Side-chain replacements in a minibinder for a Bdellovibrio PEGA domain-containing protein

The target was a PEGA domain-containing protein from Bdellovibrio bacteriovorus, possibly just one domain of it: MVKIESNPSGANVFLDSKNIGATPLELASDKYADPFSKEYLDIRVEKAGHQSRSVLASTRVSQDFLISLDPYSTDYYEKMVLPNFQDGANKMTKEILTLQAMVMSKKYDQAEERLKKFIEIYPNIAAAYVLQANIESSKNNLDQAIKNLERASSIDPEDTVVKRMLESFRRSVPR

The starting design was a 65-residue minibinder: MREKREERREKRRKEAEAIEKKLEIYYNRALRALSSITSPSVRRSLIRAIRNPFEKFQELLRALR

Here is the predicted structure of the unmutated complex.
């Protein structure tokens, strides 16, 4: 039996990366047999606005944990998060506009190299996948172009321009 | 003792409010820069990409107040 409490209460508890409930919480081996087969439970506790805490709980003894969660400081937000937000937004915007200009100028090889790196950093920007689809179309890789447009549509299902492009490319596939 | 805790809460609240005002300035500047983008799909994608972290950041700052 492992009992987990926190201050502040009502924190989310993760066991092996899965949210299993909120504090206060009791973990019994009959409910969590696979995790309890290990020597230690890896328990992570999170509450909005607070730094997370992790503990290793023995599966071999009964234990009670009271986990105090520290709020993120205003200094952390001011010095770490705020500057990264402004700098990140500016860099993202400049790069996607550069990529768009490259694709419009038919500099496909250069654009594709930069776009791969951009997607690694920003995987959920629909416009990047539209640009990739245009590059694939220039190579006559219509199946791959369609896959990229499907990704773009899944990110932003309300973009009717992407939906029209997707329909157009699907009609262009032979057969 | 109670007075010191109230002073710490007030200081944190004022600091969080000041940071939120800076965040709003940066957010509005970023949105203004996007208004020059002629492609509606590119502009829409970038607005969404900036708004989501802005709203999450704003929510966290308001939780400190």
């Amino acid at each position: 039996m492992v009992k987990i409490e926190s201050n502040p209460s009502g924190a989310n508890v993760f066991l092996d990366s899965k949210n299993i409930g909120a504090t206060p919480l009791e973990l019994a081996s009959d409910k969590y047999a696979d995790p309890f087969s290990k020597e230690y439970l890896d328990i992570r506790v999170e509450k909005a606005g607070h730094q997370s805490r992790s503990v290793l709980a023995s599966t071999r003894v009964s234990q009670d944990f009271l986990i105090s969660l520290d709020p993120y400081s205003t200094d952390y937000y001011e010095k770490m998060v705020l500057p990264n937000f402004q700098d990140g937004a500016n860099k993202m915007t400049k790069e996607i506009l550069t990529l768009q200009a490259m694709v419009m100028s038919k500099k496909y090889d250069q654009a594709e190299e930069r776009l791969k790196k951009f997607i690694e950093i920003y995987p959920n920007i629909a416009a990047a996948y539209v640009l990739q689809a245009n590059i694939e179309s220039s190579k006559n890789n219509l199946d791959q172009a369609i896959k990229n447009l499907e990704r773009a549509s899944s990110i932003d299902p309300e973009d009717t321009v992407v939906k029209r492009m997707l329909e157009s490319f699907r009609r262009s596939v032979p057969r | 003792m109670r007075e010191k805790r109230e002073e710490r809460r007030e200081k944190r609240r004022k600091e969080a409010e000041a940071i939120e005002k800076k965040l709003e300035i940066y957010y509005n500047r970023a949105l203004r820069a996007l208004s020059s983008i002629t492609s509606p799909s590119v502009r829409r994608s970038l607005i969404r990409a900036i708004r989501n972290p802005f709203e999450k950041f704003q929510e966290l700052l308001r939780a400190l107040r």

The site was mostly helical, and the binder met it with two helices joined by a loop. The first helix ran along target Thr74, Glu78, Leu82, Phe85 and Gln86 toward Thr93. The second began beside an acidic target loop (Asp156, Glu158 and Asp159), crossed a nonpolar patch around target Met92, Ile96 and Ala127, and ended at target Tyr77. All structures and outcomes here were computer predictions, and none was measured in a laboratory.

Trial 1. V42L+R48K scored about level with the starting design, which was retained. In the binder's second helix, Val42 had rested against target Ala127, whereas the longer leucine reached target Ile96. Binder Arg48 had hydrogen-bonded to the backbone of target Ile155 and leaned on Asp156; lysine formed a salt bridge with that aspartate instead. Binder Arg44 and Leu46 also lost some packing, so gains and losses may have cancelled.

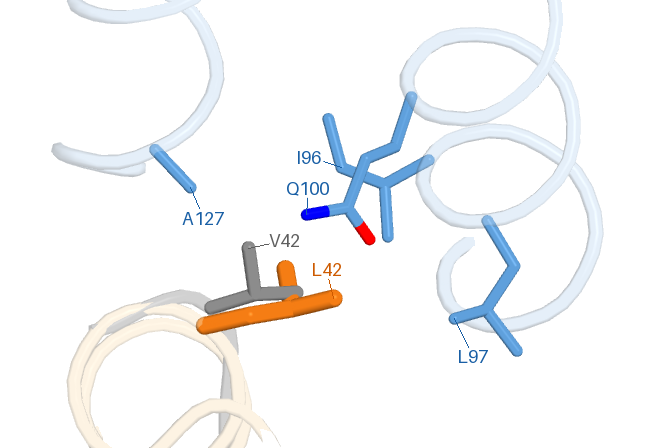
V42L is shown with the old side chain in gray, the new one in orange, and target Ile96, Leu97, Gln100 and Ala127 in blue. Only one of the repeated predictions is pictured each time, with dashes for its possible hydrogen bonds; the description keeps to bonds found in a majority of the models.

Trial 2. R29K+A30N scored above the starting design, and both replacements were carried forward. In the binder's first helix, Arg29 had only grazed target Gln86, and lysine found no steady partner. Binder Ala30 had also lacked a steady contact, but asparagine packed against target Ala89 and hydrogen-bonded to the target backbone at Phe85 and Ala89. A side-chain amide can engage backbone groups in a way that a methyl cannot. That made binder Asn30 a plausible contributor, although neither replacement was tested alone.

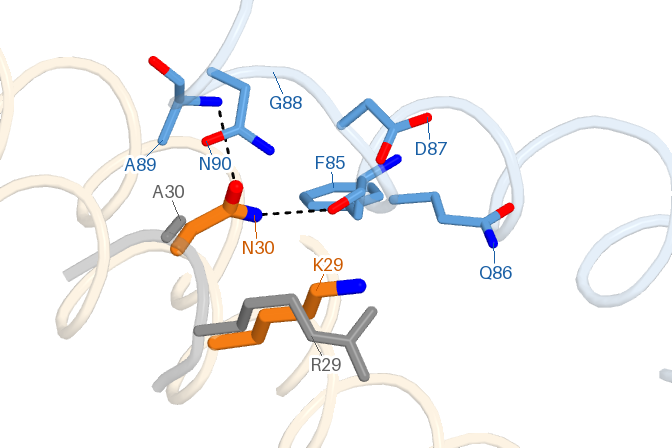
R29K+A30N is shown beside the target stretch from Phe85 to Asn90.

Trial 3. L60I scored about the same as the best design so far and was not kept. Late in the binder's second helix, Leu60 had brushed target Ala48 and Gly49, while isoleucine settled against target Tyr77. The two side chains are equally large and nonpolar, and the change of partner apparently mattered little.

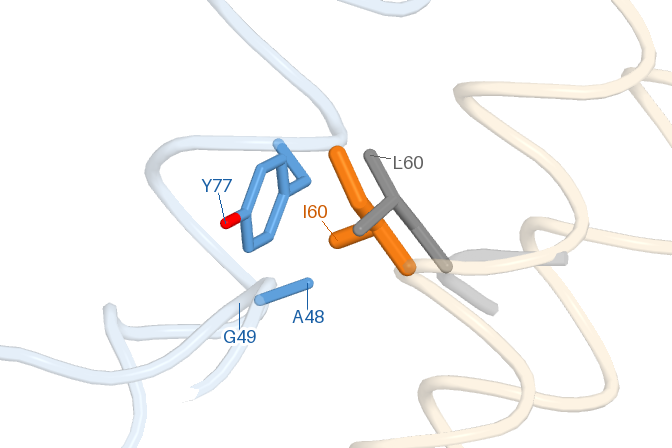
L60I appears with target Ala48, Gly49 and Tyr77.

Trial 4. L61V scored far below the best design so far. Binder Leu61, in the second helix, had made only glancing contact with target Tyr77, yet with valine the binder could not be placed on the target with confidence. So light a contact did not explain the drop. Valine branches at its beta carbon, next to the backbone, and generally suits a helix less well than leucine, which may have contributed.

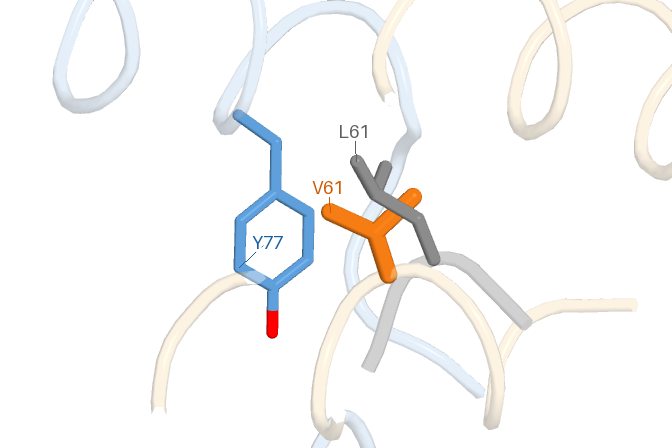
L61V is drawn next to target Tyr77.

Trial 5. With I19L+S41N, the design scored far below the best design so far. Binder Ile19, in the first helix, had lain against target Thr74, Glu78 and Leu82, and binder Ser41, early in the second, had hydrogen-bonded to target Asp159. No reliable arrangement of the complex emerged afterward. Altered branching at the first position or a larger polar group at the second could have spoiled the fit, but the effects could not be separated.

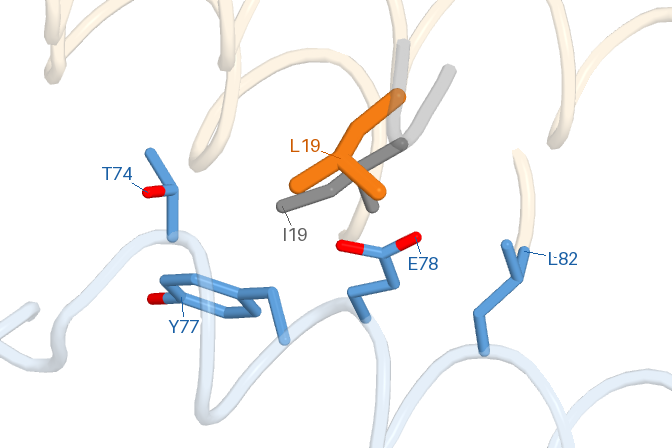
I19L is shown among target Thr74, Tyr77, Glu78 and Leu82.

Trial 6. F54I scored far below the best design so far. Binder Phe54, midway along the second helix, had just skimmed target Phe85, and isoleucine left the binder's position uncertain. The contacts offered little explanation. The aromatic ring may have supported the binder's own packing in a way that a smaller, branched side chain could not.

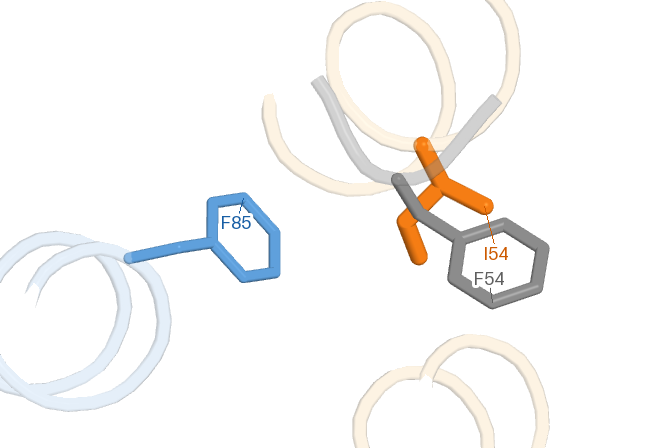
F54I appears beside target Phe85.

Trial 7. E15D scored roughly even with the best design so far and was set aside. Binder Glu15, in the first helix, had both touched and hydrogen-bonded to target Thr74. Aspartate, with the same charge on a shorter side chain, kept the touch but lost the bond, suggesting that this bond contributed little.

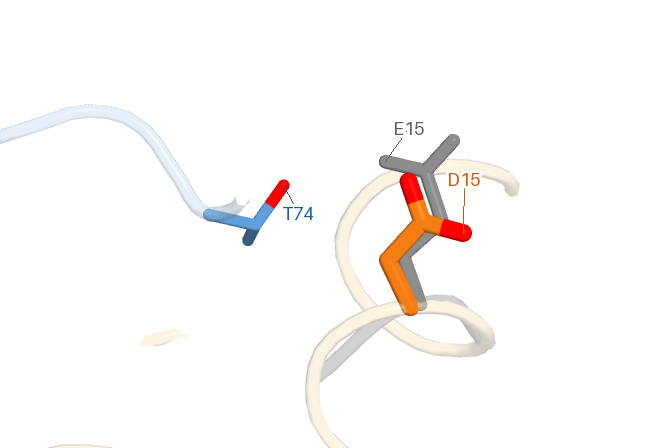
E15D is shown with target Thr74.

Trial 8. The replacement L23M scored far below the best design so far. From the first helix, binder Leu23 had nestled against target Leu82 and Phe85, whereas the methionine variant had no dependable placement. Both side chains are hydrophobic, so this patch may have depended on leucine's compact, branched shape.

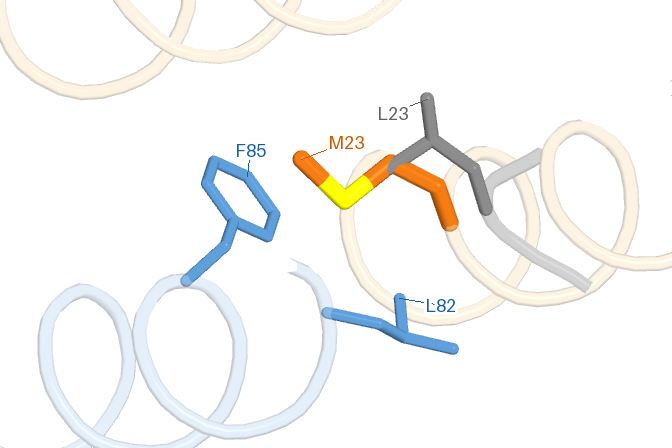
L23M is drawn with target Leu82 and Phe85.

Trial 9. I37Q+S41L scored far below the best design so far. Ile37, in the binder's loop, had rested on target Thr93, while binder Ser41 had hydrogen-bonded to target Asp159. The new complex was too uncertain to read contacts from. One replacement made a nonpolar contact polar, and the other put a hydrocarbon where a hydroxyl had met an acid. Either could have hurt, and as in trial 5, the serine's role was not isolated.

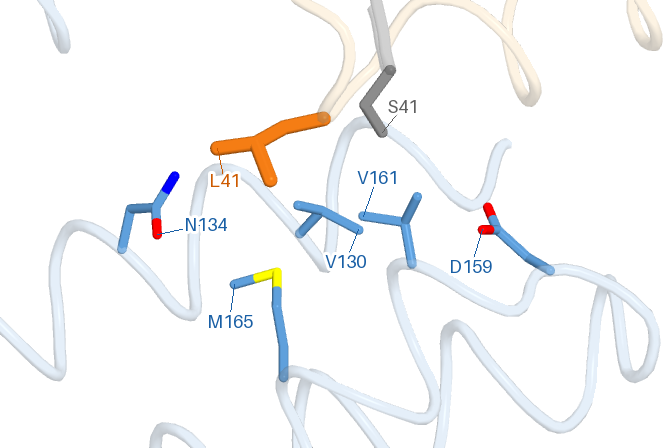
S41L appears with target Val130, Asn134, Asp159, Val161 and Met165.

Trial 10. A49I scored on a par with the best design so far and was not adopted. Binder Ala49, in the second helix, had touched target Met92 and Ile125, and isoleucine added target Ala89. The binder shifted, gaining contacts such as a hydrogen bond from its Tyr26 to target Asn90 and losing others, including that of its Leu23 with target Phe85. The extra bulk seemed to rearrange the interface without improving it.

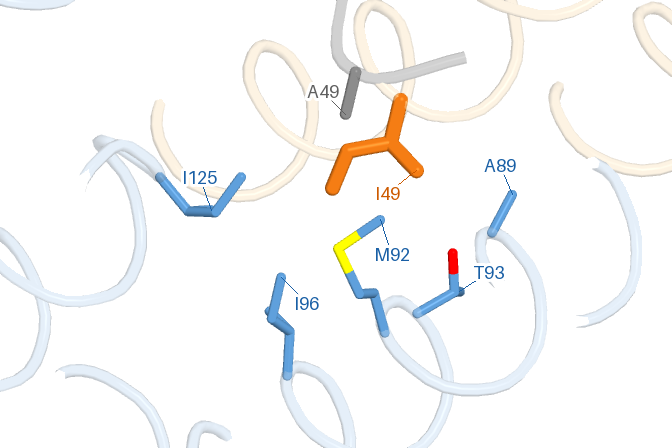
A49I is shown near target Ala89, Met92, Thr93, Ile96 and Ile125.

Trial 11. Together, L34V+S45Y scored far below the best design so far. Binder Leu34, late in the first helix, had contacted target Ala89, and binder Ser45, in the second, had hydrogen-bonded to the backbone of target Ala127. The variant found no convincing position on the target. Tyrosine may have been too large for a spot so near the target backbone, though the shorter valine could also have cost packing.

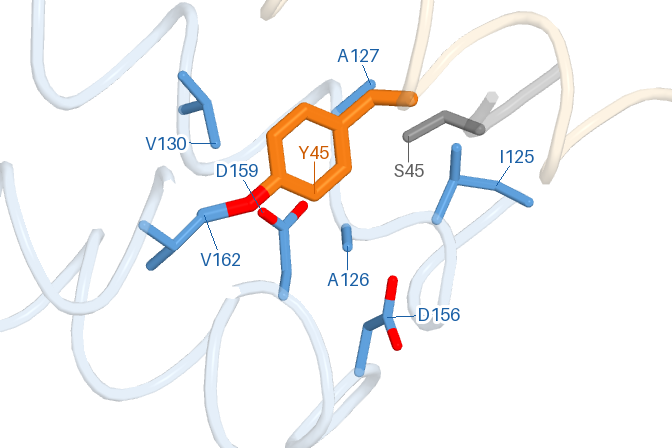
S45Y is drawn with target residues including Ile125, Ala126, Ala127 and Asp159.

Trial 12. S45A scored far below the best design so far. Alanine removed only the hydroxyl through which binder Ser45 had bonded to the backbone of target Ala127, yet the complex could no longer be modelled confidently. Because alanine is small and favors helices, the missing hydrogen bond was a likelier cause than crowding or a weakened helix.

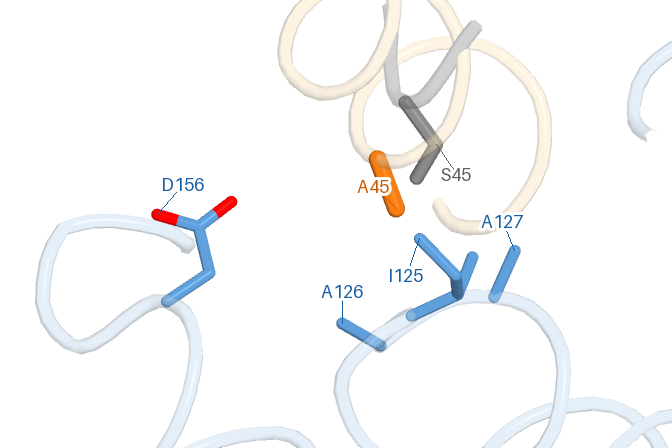
S45A appears beside target Ile125, Ala126, Ala127 and Asp156.

Trial 13. L46M scored far above the best design so far and was carried forward. In the second helix, binder Leu46 had sat against target Met92, Thr93 and Ile125; methionine kept target Met92 and exchanged the others for Ile96 and Ala127. Its flexible, unbranched side chain probably fitted this nonpolar patch better. The binder's first helix may have benefited too, since its Tyr26 gained a hydrogen bond to target Gln86, and its Asn30 bonded to target Asn90 and Thr93 while releasing the backbone of Phe85.

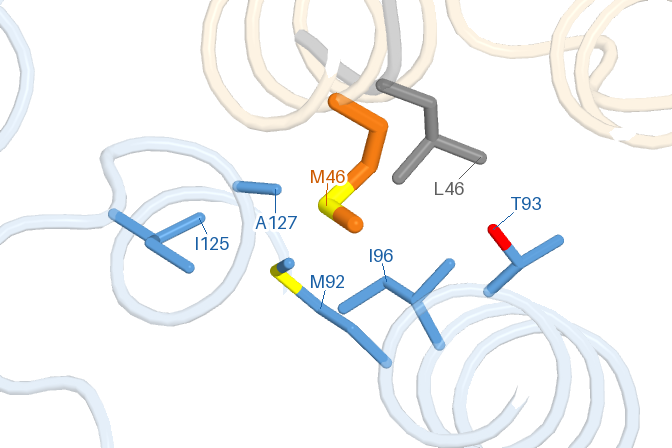
L46M is shown among target Met92, Thr93, Ile96, Ile125 and Ala127.

Trial 14. E15K scored about level with the best design so far, so glutamate stayed. Lysine at binder position 15 still touched target Thr74 but traded the hydrogen bond to it for a salt bridge with target Glu78. Taken with trial 7, this suggested a position tolerant of changes in both length and charge.

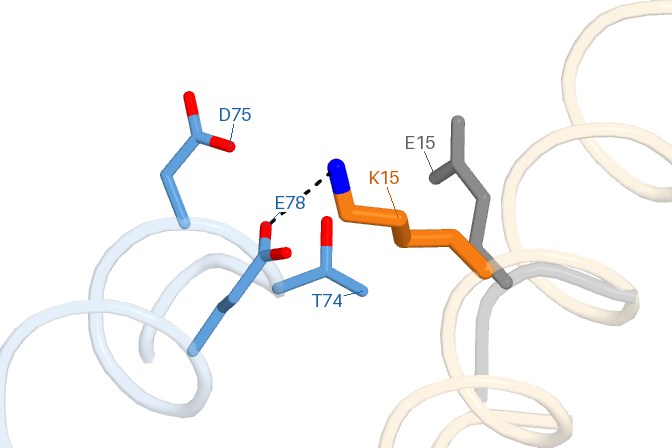
E15K is drawn with target Thr74, Asp75 and Glu78.

Trial 15. V42L, this time alone, scored below the best design so far. Binder Val42 now lay against target Ala127, Val130 and Leu131, and leucine retained these while adding target Gln100. However, binder Ile37 lost its contact with that glutamine, binder Asn30 lost its hydrogen bond to target Thr93, and binder Ser41 moved its packing from target Val130 to Val161. The larger side chain may have disturbed the surrounding fit. Its neutral showing in trial 1 had come alongside R48K, in a design without Asn30 or Met46.

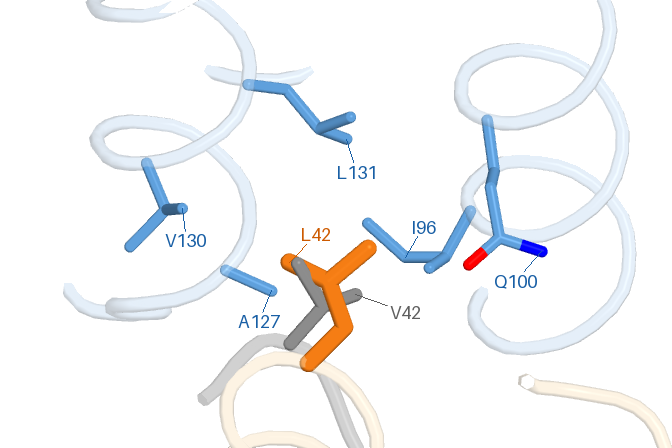
V42L appears with target Ile96, Gln100, Ala127, Val130 and Leu131.

Trial 16. With S45V, the design scored far below the best design so far. Binder Ser45 had been tucked against target Ala126 and Ala127, hydrogen-bonding to the backbone of both, and valine gave no trustworthy model of the complex. Alanine, valine and tyrosine all lack a hydroxyl close to the main chain, which was probably what this spot required.

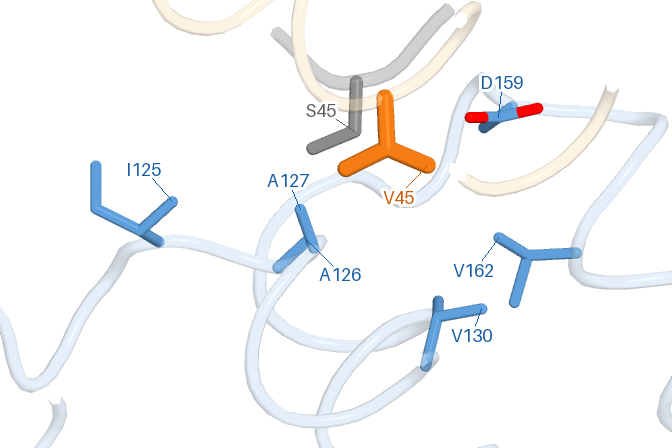
S45V is shown with target residues including Ala126, Ala127, Val130 and Val162.

Trial 17. I50K scored far below the best design so far. Binder Ile50, in the second helix, had packed against target Ala89, and with lysine the binder's placement became doubtful. Burying a charge in largely nonpolar surroundings is costly, and that may have been the problem here.

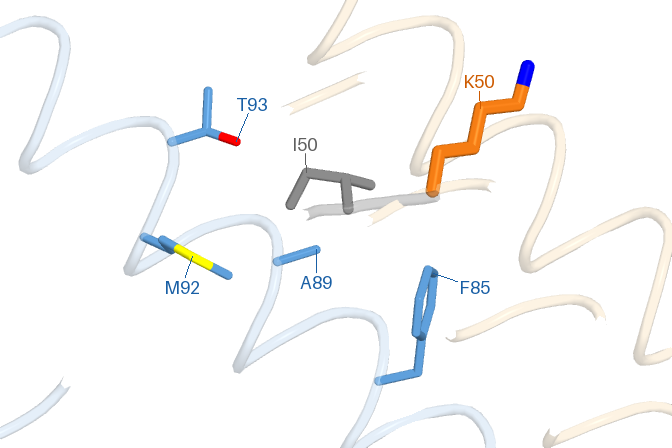
I50K is laid onto the earlier design's pose, beside target Phe85, Ala89, Met92 and Thr93.

Trial 18. Y26Q scored above the best design so far and was kept. In the first helix, binder Tyr26 had leaned on target Leu82 and Gln86, hydrogen-bonding to the latter. Glutamine lay against target Phe85 and Gln86 and bonded to target Asn90. Binder Asn30 also regained its bond to the backbone of target Ala89, although binder Ile50 lost contact with that residue. The slimmer amide may have suited this polar stretch better than a rigid ring.

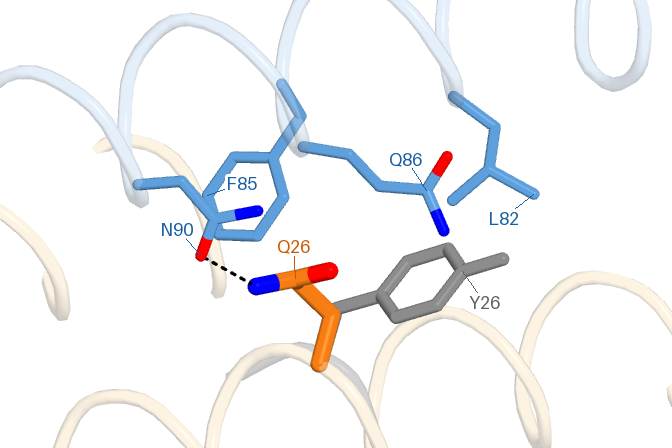
Y26Q is drawn with target Leu82, Phe85, Gln86 and Asn90.

Trial 19. L34D scored far below the best design so far. Binder Leu34 had rested on target Thr93, and the aspartate variant could not be positioned reliably. A short, charged side chain probably gave up nonpolar packing while being costly to pull out of water, and aspartate is also a poor helix former.

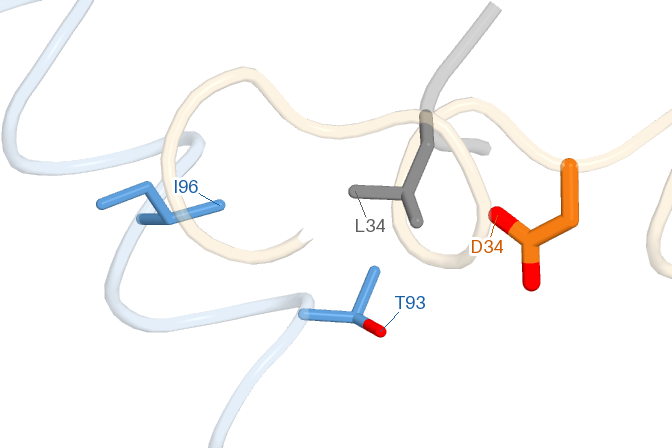
L34D appears beside target Thr93 and Ile96.

The best design overall came from trial 18 and carried R29K+A30N+L46M+Y26Q. It scored far above the starting design, and its interface was predicted with confidence.

Its sequence was: MREKREERREKRRKEAEAIEKKLEIQYNKNLRALSSITSPSVRRSMIRAIRNPFEKFQELLRALR

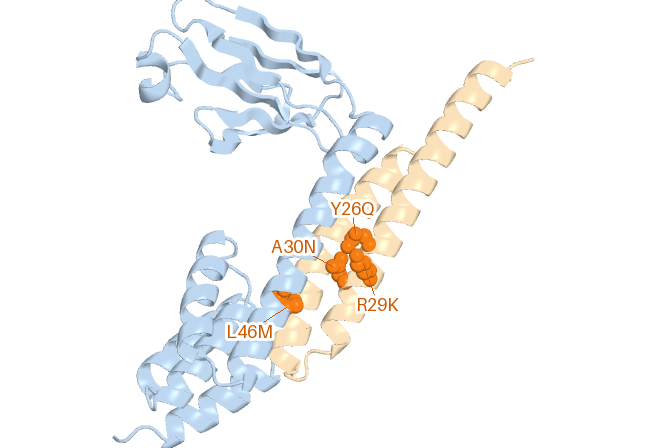
The whole final complex is shown with the target in pale blue, the binder in pale orange, and the side chains that differ from the start as orange spheres.

Against this target, the predictions favored nonpolar side chains of particular shapes: methionine at binder position 46 against target Met92, Ile96 and Ala127, leucine at binder position 23 against target Leu82 and Phe85, and valine at binder position 42 beside target Ala127, Val130 and Leu131. They also favored well-placed polar groups, namely binder Ser45 against the target backbone at Ala126 and Ala127, and the amides of binder Gln26 and Asn30 around target Asn90, though Asn30 arrived only as part of a pair. Binder Ser41, Arg44 and Arg48 complemented the target's acidic loop, but their separate contributions were not established.

The predictions disfavored lysine at binder position 50, aspartate at 34, extra bulk at 42 and every replacement tried for Ser45. They also favored keeping binder Phe54 and Leu61 over beta-branched substitutes, despite their light contacts. Binder positions 15, 49 and 60 tolerated the replacements tried, but gained nothing clear from them.